Designing a minibinder against a Vibrio DUF4238 protein

The target was a DUF4238 domain-containing protein from the Vibrio harveyi group, or possibly one domain of it.

Target sequence: MNKSKNKKQHYISAFHLYHFTNDNQKSLVKERRKTKIYHFDIRKNKINERPIEQLATESYLFSFQDGSGVYNHDLDEKLKATEDNAAKSFDYMAGLYDEIVTNRRASIEINNSHIDSLIEFISWQWKRDPELIANVEKEIIEKTLMFEGRTKEAALRVIEQSGTCDKYNVLEVLNNKSFVFLMIANDVDEFVVTDKPFVRFNPNGMDGIAFDDTEIYYPITSKIMLVMLNSSTDRMVDMIQDSSQINELNKYNARQAYKYVFASNASVLEKLVQEIS

Starting binder: MVTKEEREQFEKELKSITKEIDELLDKIDEKGYPTDKEMDKASRLIALRQVLREHFAELEERR

Predicted starting complex, target first:
């Protein structure tokens, strides 16, 4: 395996971050992952602008060395394969926003195959958490001696197989939800995204995406937020114009971040940082 | 090569993990809905049991 080619492995996808860059940033480079993005670095308490490819990565996050010292990248490659369909679905959603909000078309039917691709990708986002990998490795050490010296390999295999388990998997729970694509209908506000973009809210404090009143928030683009509900509402678009409500969503999502909060406009981050400090 | 001690350790660990799975699934069934922690733990334990079985099967094939 080529060691240097797979070294930097993203825990939030580059194509996703691209949808939180502005037109000026997009115009400066051809390759999406080289596009610069505004971000707040939580640890450094600083707002910066850097190429996407330099952010939200860790060396060999989803890789392990086998008994001969050769890197195995199977999980990282599996995750990248699911990204190809998701990237098309995110582009589809950005185009849908343009049709509805920018071009003011009265009615557009949502393509269910794109929603299916989004849901599959989002279900794997749950597993892209560096803290999860470390916690699973710790659990393995506590429960078995059979993997001594190979606990990361075992952890990555457990994470992979847990994502395709027939029972109690995130994909099945998400497939049973109704979806609202919240589209910002003004020119001044934008959503932020973080490196933990799968965010949930339960008004009664219940811990579980399977509870009837748990809401899930997932930023798609700087203008689109996916909200997943357990209502009988099908798959729909809804508009949001109220800057106060948009700001509360941004604050709630930012508080869930691991290392970074991203936005297409530095002023959005400046305001946000002042309000969550 | 799989030793008697390794086989006994594998069987002990497999039994313990299976018991933990069964207890967790019973708890979930009694409540009707899993929490996120329970859902994650159930899928991880089931996956760990399978990964452990696969690993032990590989060790046995080398004798």
């Amino acid at each position: 395996m080529n060691k240097s080619k797979n070294k930097k492995q993203h825990y939030i996808s580059a194509f996703h971050l691209y949808h939180f860059t502005n037109d000026n940033q997009k115009s400066l480079v051809k390759e999406r992952r080289k596009t610069k993005i505004y971000h707040f670095d939580i640890r450094k308490n600083k707002i910066n602008e850097r190429p996407i490819e330099q952010l939200a990565t860790e060396s060999y996050l989803f890789s392990f060395q086998d008994g001969s010292g050769v890197y195995n990248h199977d999980l990282d490659e599996k995750l990248k394969a699911t990204e190809d369909n998701a990237a098309k679905s995110f582009d589809y959603m950005a185009g849908l926003y343009d049709e509805i909000v920018t071009n003011r078309r009265a009615s557009i039917e949502i393509n269910n195959s794109h929603i299916d691709s989004l849901i599959e990708f989002i279900s794997w986002q749950w597993k892209r958490d560096p803290e999860l990998i470390a916690n699973v490795e710790k659990e393995i050490i506590e429960k078995t001696l059979m993997f001594e010296g190979r606990t990361k390999e075992a952890a990555l295999r457990v994470i992979e197989q847990s994502g395709t388990c027939d029972k109690y998997n995130v994909l099945e729970v998400l497939n049973n939800k109704s979806f609202v694509f919240l589209m910002i209908a003004n020119d001044v506000d934008e959503f932020v995204v973080t490196d933990k973009p799968f965010v949930r809210f339960n008004p009664n404090g219940m811990d579980g995406i399977a509870f009837d009143d748990t809401e899930i928030y997932y930023p798609i683009t700087s203008k689109i937020m996916l909200v997943m509900l357990n209502s009988s509402t099908d798959r729909m678009v809804d508009m949001i114009q109220d800057s106060s409500q948009i700001n509360e969503l941004n604050k709630y999502n930012a508080r869930q971040a691991y290392k970074y909060v991203f936005a297409s406009n530095a002023s959005v981050l400046e305001k946000l940082v002042q309000e969550i400090s | 090569m799989v030793t008697k001690e390794e086989r006994e350790q594998f069987e002990k660990e497999l039994k313990s993990i299976t018991k933990e799975i069964d207890e967790l699934l019973d708890k979930i069934d009694e409540k009707g809905y899993p929490t996120d922690k329970e859902m994650d733990k159930a899928s991880r334990l089931i996956a760990l049991r399978q990964v452990l079985r696969e690993h032990f099967a590989e060790l046995e094939e080398r004798r």

The site ran from a nonpolar loop carrying Met146 and Phe147, along helices bearing Ile140 and Val158, to a region around Trp126, Tyr168 and Ile209. The binder had two helices joined by a loop. It was 63 residues long, so every residue numbered above 100 belongs to the target. All structures and effects on binding were computed by a prediction model, making them plausible estimates rather than measurements.

1. M39W/H55M changed the second helix, where Met39 touched Trp126, Tyr168 and Ile209, and His55 met Phe147 and hydrogen-bonded to the Met146 backbone. The mutant ranked far higher and became the current lead. Trp39 additionally reached Asn169, Val170 and Val173, while Met55 lay against Phe147, Arg150, Glu153, Ala154 and Arg157. Both probably buried more nonpolar surface, though their shares could not be separated.

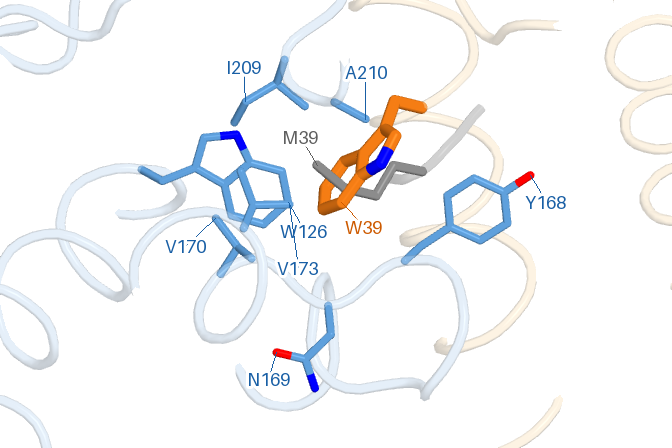
M39W near Trp126, Tyr168 and Val170, with the old side chain gray, the new one orange and target residues blue. Dashes in these pictures mark polar contacts in a single prediction; the description keeps to bonds found in a majority of the models.

2. E6I/Q9N altered the first helix, where Glu6 touched Met146 and Gln9 grazed Leu145. The pair was predicted to be harmful. Ile6 kept Met146, but Asn9 had no stable partner, and Glu13 lost its hydrogen bond to the Leu145 backbone, perhaps loosening this edge.

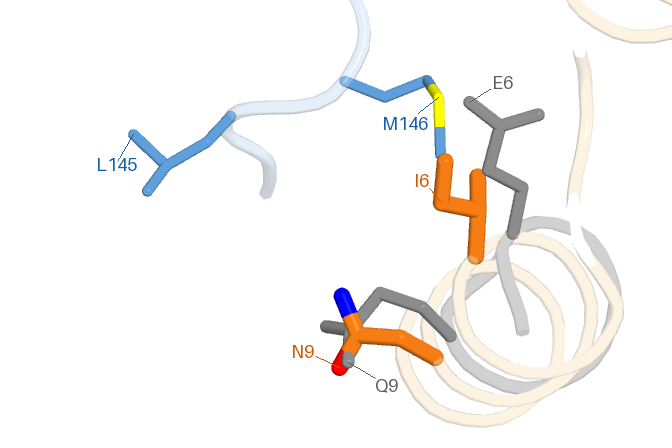
E6I/Q9N beside Leu145 and Met146.

3. L48F/M55Q replaced Leu48, midway along the second helix against Glu139, Ile140, Lys143 and Val158, and Met55, beside Phe147. This mutant was far inferior by the score. Phe48 retained most of its neighbors, while Gln55 hydrogen-bonded to Arg150 but left Glu153, Ala154 and Arg157. A polar amide may have replaced methionine's packing poorly.

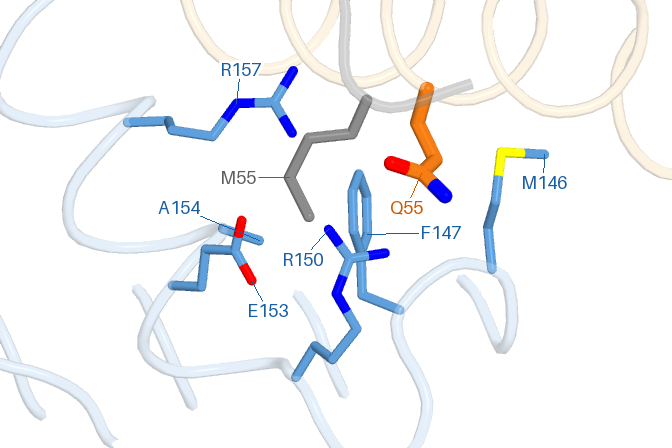
M55Q among Phe147, Arg150 and Ala154.

4. F10V/Y33F/L52V involved first-helix Phe10, against Met146 and Phe147; loop residue Tyr33, against Phe211; and second-helix Leu52, against Thr144 and Phe147. It ranked lower than the current lead. Phe33 added Ala210, but Val10 lost Phe147 and Val52 lost Thr144, suggesting that the valines were too short.

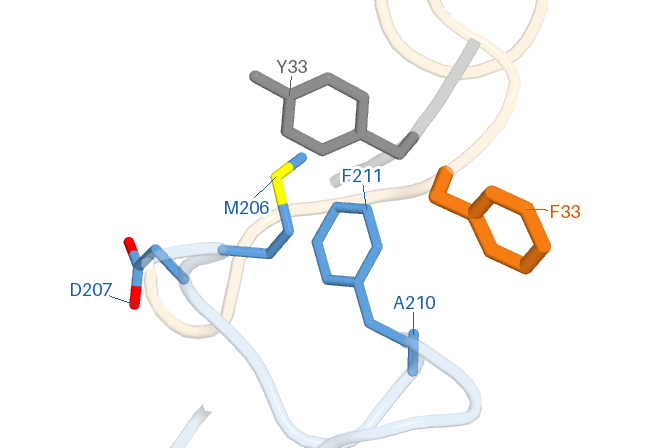
Y33F near Ala210 and Phe211.

5. In A47H/M55W, rings replaced second-helix Ala47, which touched Gln161, and Met55, between Phe147 and Ala154. The prediction was that this was very harmful. His47 gained Ser162, Cys165 and a hydrogen bond to the Lys167 backbone, whereas Trp55 lost Ala154. Several first-helix contacts also disappeared, so the added bulk may have shifted the binder.

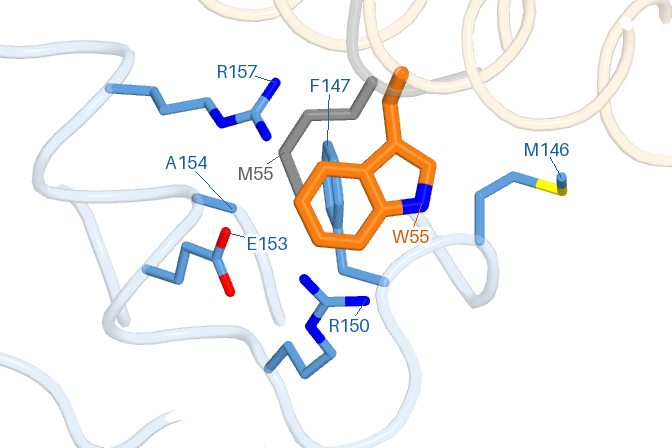
M55W beside Phe147, Ala154 and Arg157.

6. W39M/E58S removed the Trp39 ring from around Tyr168, and second-helix Glu58 from its salt bridges with Arg150 and Arg157. The mutant ranked far lower. Met39 held only Tyr168 and Ile209, and Ser58 made no lasting contact. Lost packing, lost charge pairing or both could have been responsible.

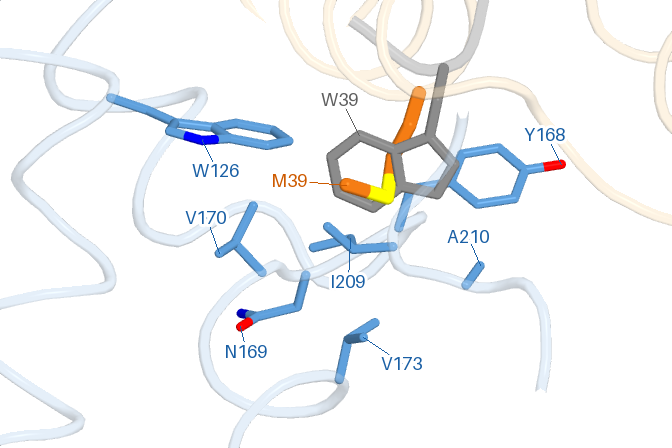
W39M among Trp126, Tyr168 and Ile209.

7. F10W/Y33H/M55I exchanged Phe10 and Met55, both against Phe147, and Tyr33, against Phe211. By the score, it was inferior. His33 added Ala210, but Trp10 missed Phe147, and Ile55 gave up Glu153 and Ala154. Branched isoleucine possibly lacked methionine's flexible reach.

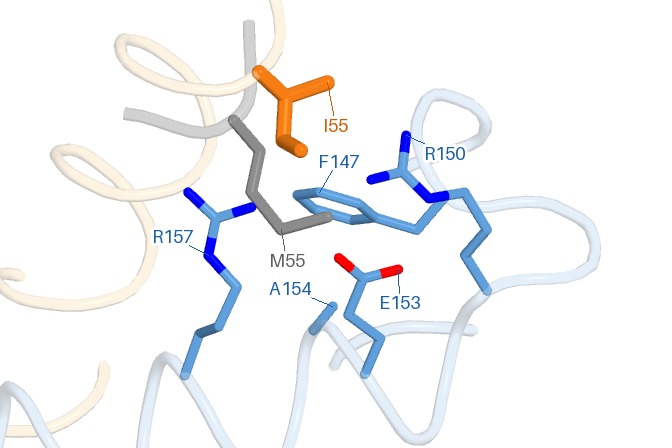
M55I near Phe147, Glu153 and Ala154.

8. T35V/I46M/E54D changed loop residue Thr35, beside Asp207, and two second-helix residues: Ile46, against Cys165 and Tyr168, and Glu54, paired with Arg157 and Gln161. Together they were predicted to be very harmful. Val35 touched Ala210 instead, Met46 disengaged, and the shorter Asp54 scarcely reached its partners. Asp36 also lost its salt bridge to Arg200, so the damage was probably spread out.

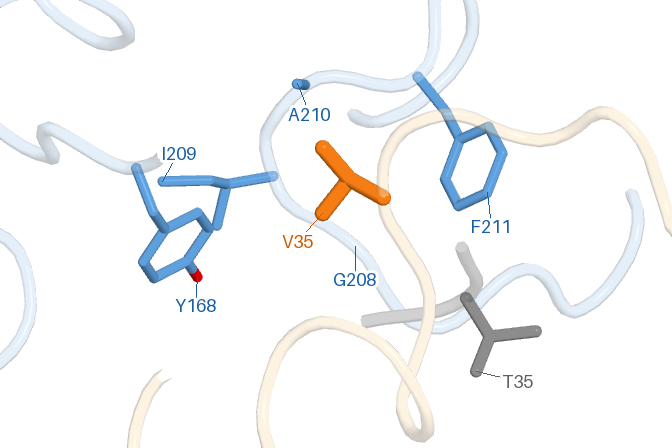
T35V near Gly208 and Ala210, with the old binder laid onto the new pose.

9. P34A/D36G/K41E spanned the loop and the start of the second helix. Pro34 brushed Gly208 and its surroundings, Asp36 formed a salt bridge with Arg200 but sat near the like-charged Asp207, and Lys41 had no stable partner. This mutant ranked higher and became the current lead. Ala34 made a backbone hydrogen bond with Gly208, Gly36 made one to Asp207, and Asp40 hydrogen-bonded to Trp126, while Glu41 stayed free. The backbone NH that proline lacks, and relief of charge repulsion, may both have helped.

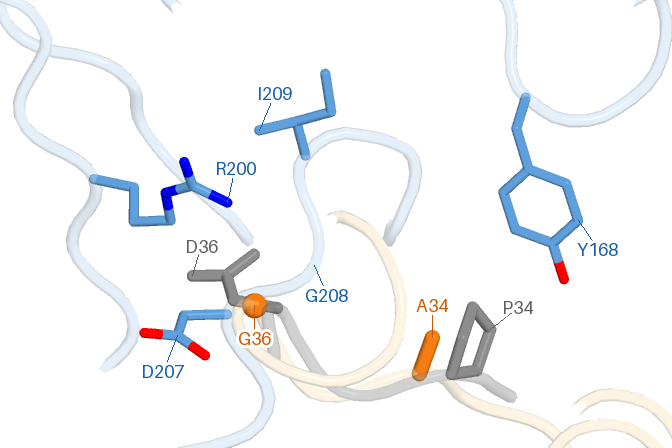
P34A/D36G beside Arg200, Asp207 and Gly208.

10. A34E/G36Y/L48Y enlarged Ala34 and Gly36, bonded to Gly208 and Asp207, and Leu48, against Glu139, Ile140 and Val158. It was inferior to the current lead by the score. Both backbone bonds survived, Tyr36 added Arg200 and Ile209, and Tyr48 reached Phe147. However, Phe10 lost Phe147 and Glu13 lost its bond to Leu145, hinting at a displaced first helix.

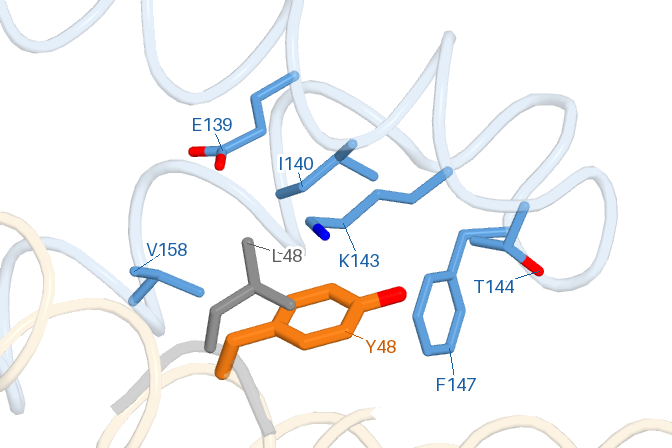
L48Y among Ile140, Phe147 and Val158.

11. I46V/L52M/L59F varied second-helix residues Ile46, against Cys165 and Tyr168; Leu52, against Thr144 and Phe147; and Leu59, against Phe147. The combination ranked lower. Val46 lost Tyr168, Met52 lost Thr144, and Phe59 found no lasting partner. All remained nonpolar, so shape apparently mattered too.

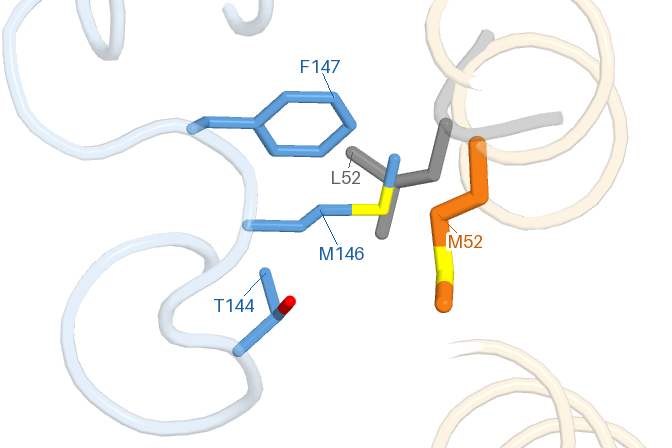
L52M near Thr144, Met146 and Phe147.

12. E6Q/L59M replaced Glu6, beside Met146, and Leu59, beside Phe147. The mutations were predicted to be harmless but offered no gain, and were not kept. Each new residue held the same partner, suggesting that these edge positions tolerated side chains of similar size.

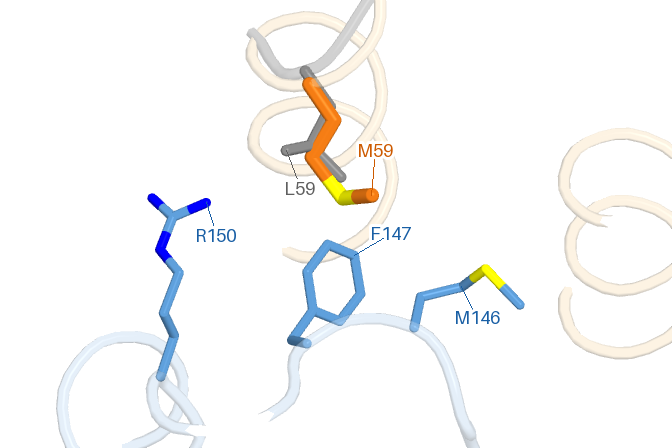
L59M beside Met146, Phe147 and Arg150.

13. L25A/A34P/G36E changed first-helix Leu25, which touched Tyr168, along with Ala34 and Gly36, bonded to Gly208 and Asp207. It ranked lower. Ala25 no longer reached the target, Pro34 forfeited the Gly208 bond, and Glu36 paired with Arg200 while approaching Asp207. The salt bridge seemingly could not offset the lost contacts and renewed repulsion.

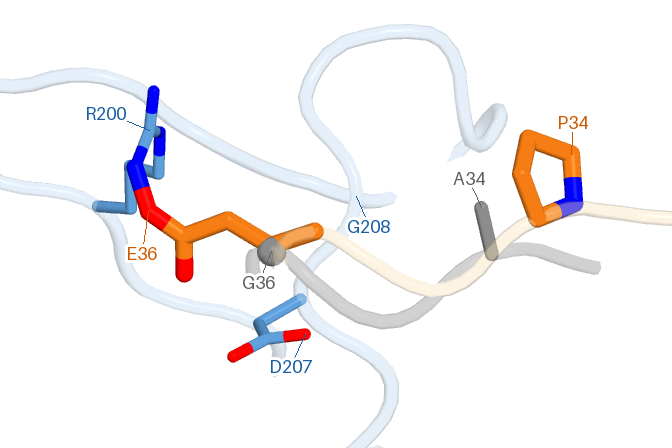
A34P/G36E near Arg200, Asp207 and Gly208.

14. L48Y/E54Q altered Leu48, between Ile140 and Val158, and Glu54, hydrogen-bonded to Gln161. The mutant ranked about level, leaving the current lead in place. Tyr48 traded Glu139 for Lys143 and Phe147, and Gln54 preserved the bond. Unless E54Q masked a cost, tyrosine was tolerated, which pointed to A34E or G36Y as the trouble in mutant 10.

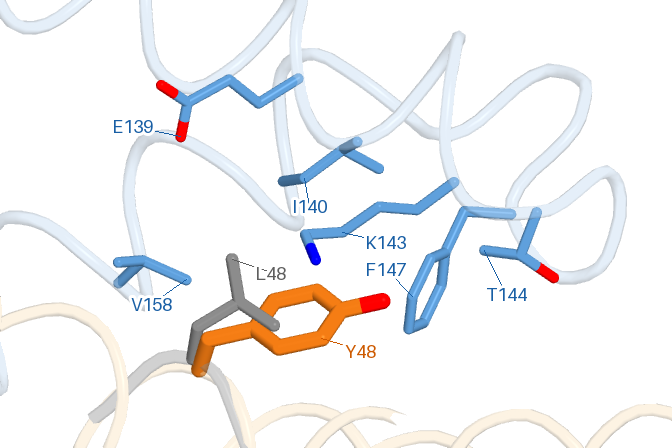
L48Y beside Glu139, Lys143 and Phe147.

15. A42L/Q50R/L52Y enlarged second-helix residues Ala42, against Tyr168; Gln50, grazing Gln161; and Leu52, against Thr144 and Phe147. By the score, the result was far inferior. Leu42 kept Tyr168, and Arg50 and Tyr52 hydrogen-bonded to Gln161 and Thr144, respectively. Yet Phe10, Ile17 and Leu25 all lost contacts, perhaps because the larger residues wedged the first helix away.

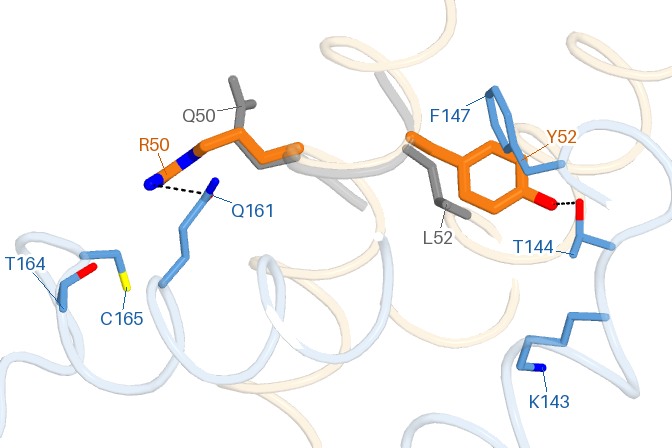
Q50R/L52Y near Thr144, Phe147 and Gln161.

16. F10Y/D29W/A34H replaced Phe10, against Met146 and Phe147; first-helix Asp29, just within reach of Lys167; and Ala34, bonded to Gly208. This set was predicted to be very harmful. Tyr10 lost Phe147, Trp29 did not engage, and His34 met Phe211 but lost the backbone bond. Weakening both ends of the interface was a plausible cause.

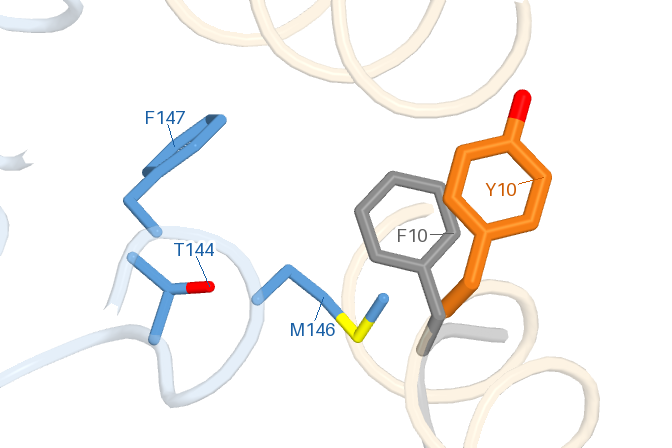
F10Y beside Thr144, Met146 and Phe147.

17. G36D/W39M/M55H restored the starting residues in place of Gly36, bonded to Asp207; Trp39, spread around Tyr168; and Met55, between Phe147 and Ala154. It ranked far lower. Asp36 regained Arg200 but again faced the charge of Asp207, Met39 touched only Tyr168, and His55 retreated to Met146 and Phe147. Reduced packing probably contributed, consistent with mutants 3 and 6.

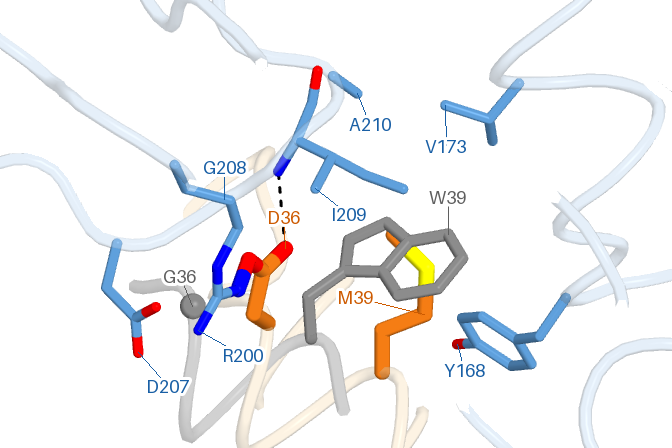
G36D/W39M among Tyr168, Arg200 and Asp207.

The best design was mutant 9, which carried P34A/D36G/M39W/K41E/H55M. It ranked far higher than the start, and its interface was predicted with confidence.

Final binder: MVTKEEREQFEKELKSITKEIDELLDKIDEKGYATGKEWDEASRLIALRQVLREMFAELEERR

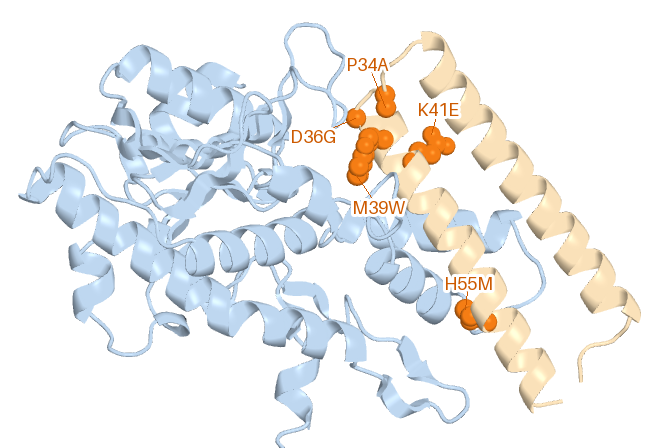
The final complex, with the target pale blue, the binder pale orange and side chains that differ from the start as orange spheres.

The predictions favored a binder anchored at both ends of the site, although every mutant combined changes, so individual roles remained inferences. Position 39 appeared to need a broad tryptophan ring against Trp126, Tyr168 and Val170, and position 55 a flexible, nonpolar methionine between Phe147 and Ala154. Phe10, Leu25, Ile46 and Leu52 supplied further nonpolar packing. An acid at 58 complemented Arg150 and Arg157, and glutamate or glutamine at 54 reached Gln161. Near the binder's loop, the predictions preferred small residues, Ala34 and Gly36, bonding through their backbones.

They disfavored combinations that put proline at 34 or an acid at 36, shortened the packing residues, or added bulk at 42 and 47. New hydrogen bonds did not rescue mutants that gave up first-helix contacts.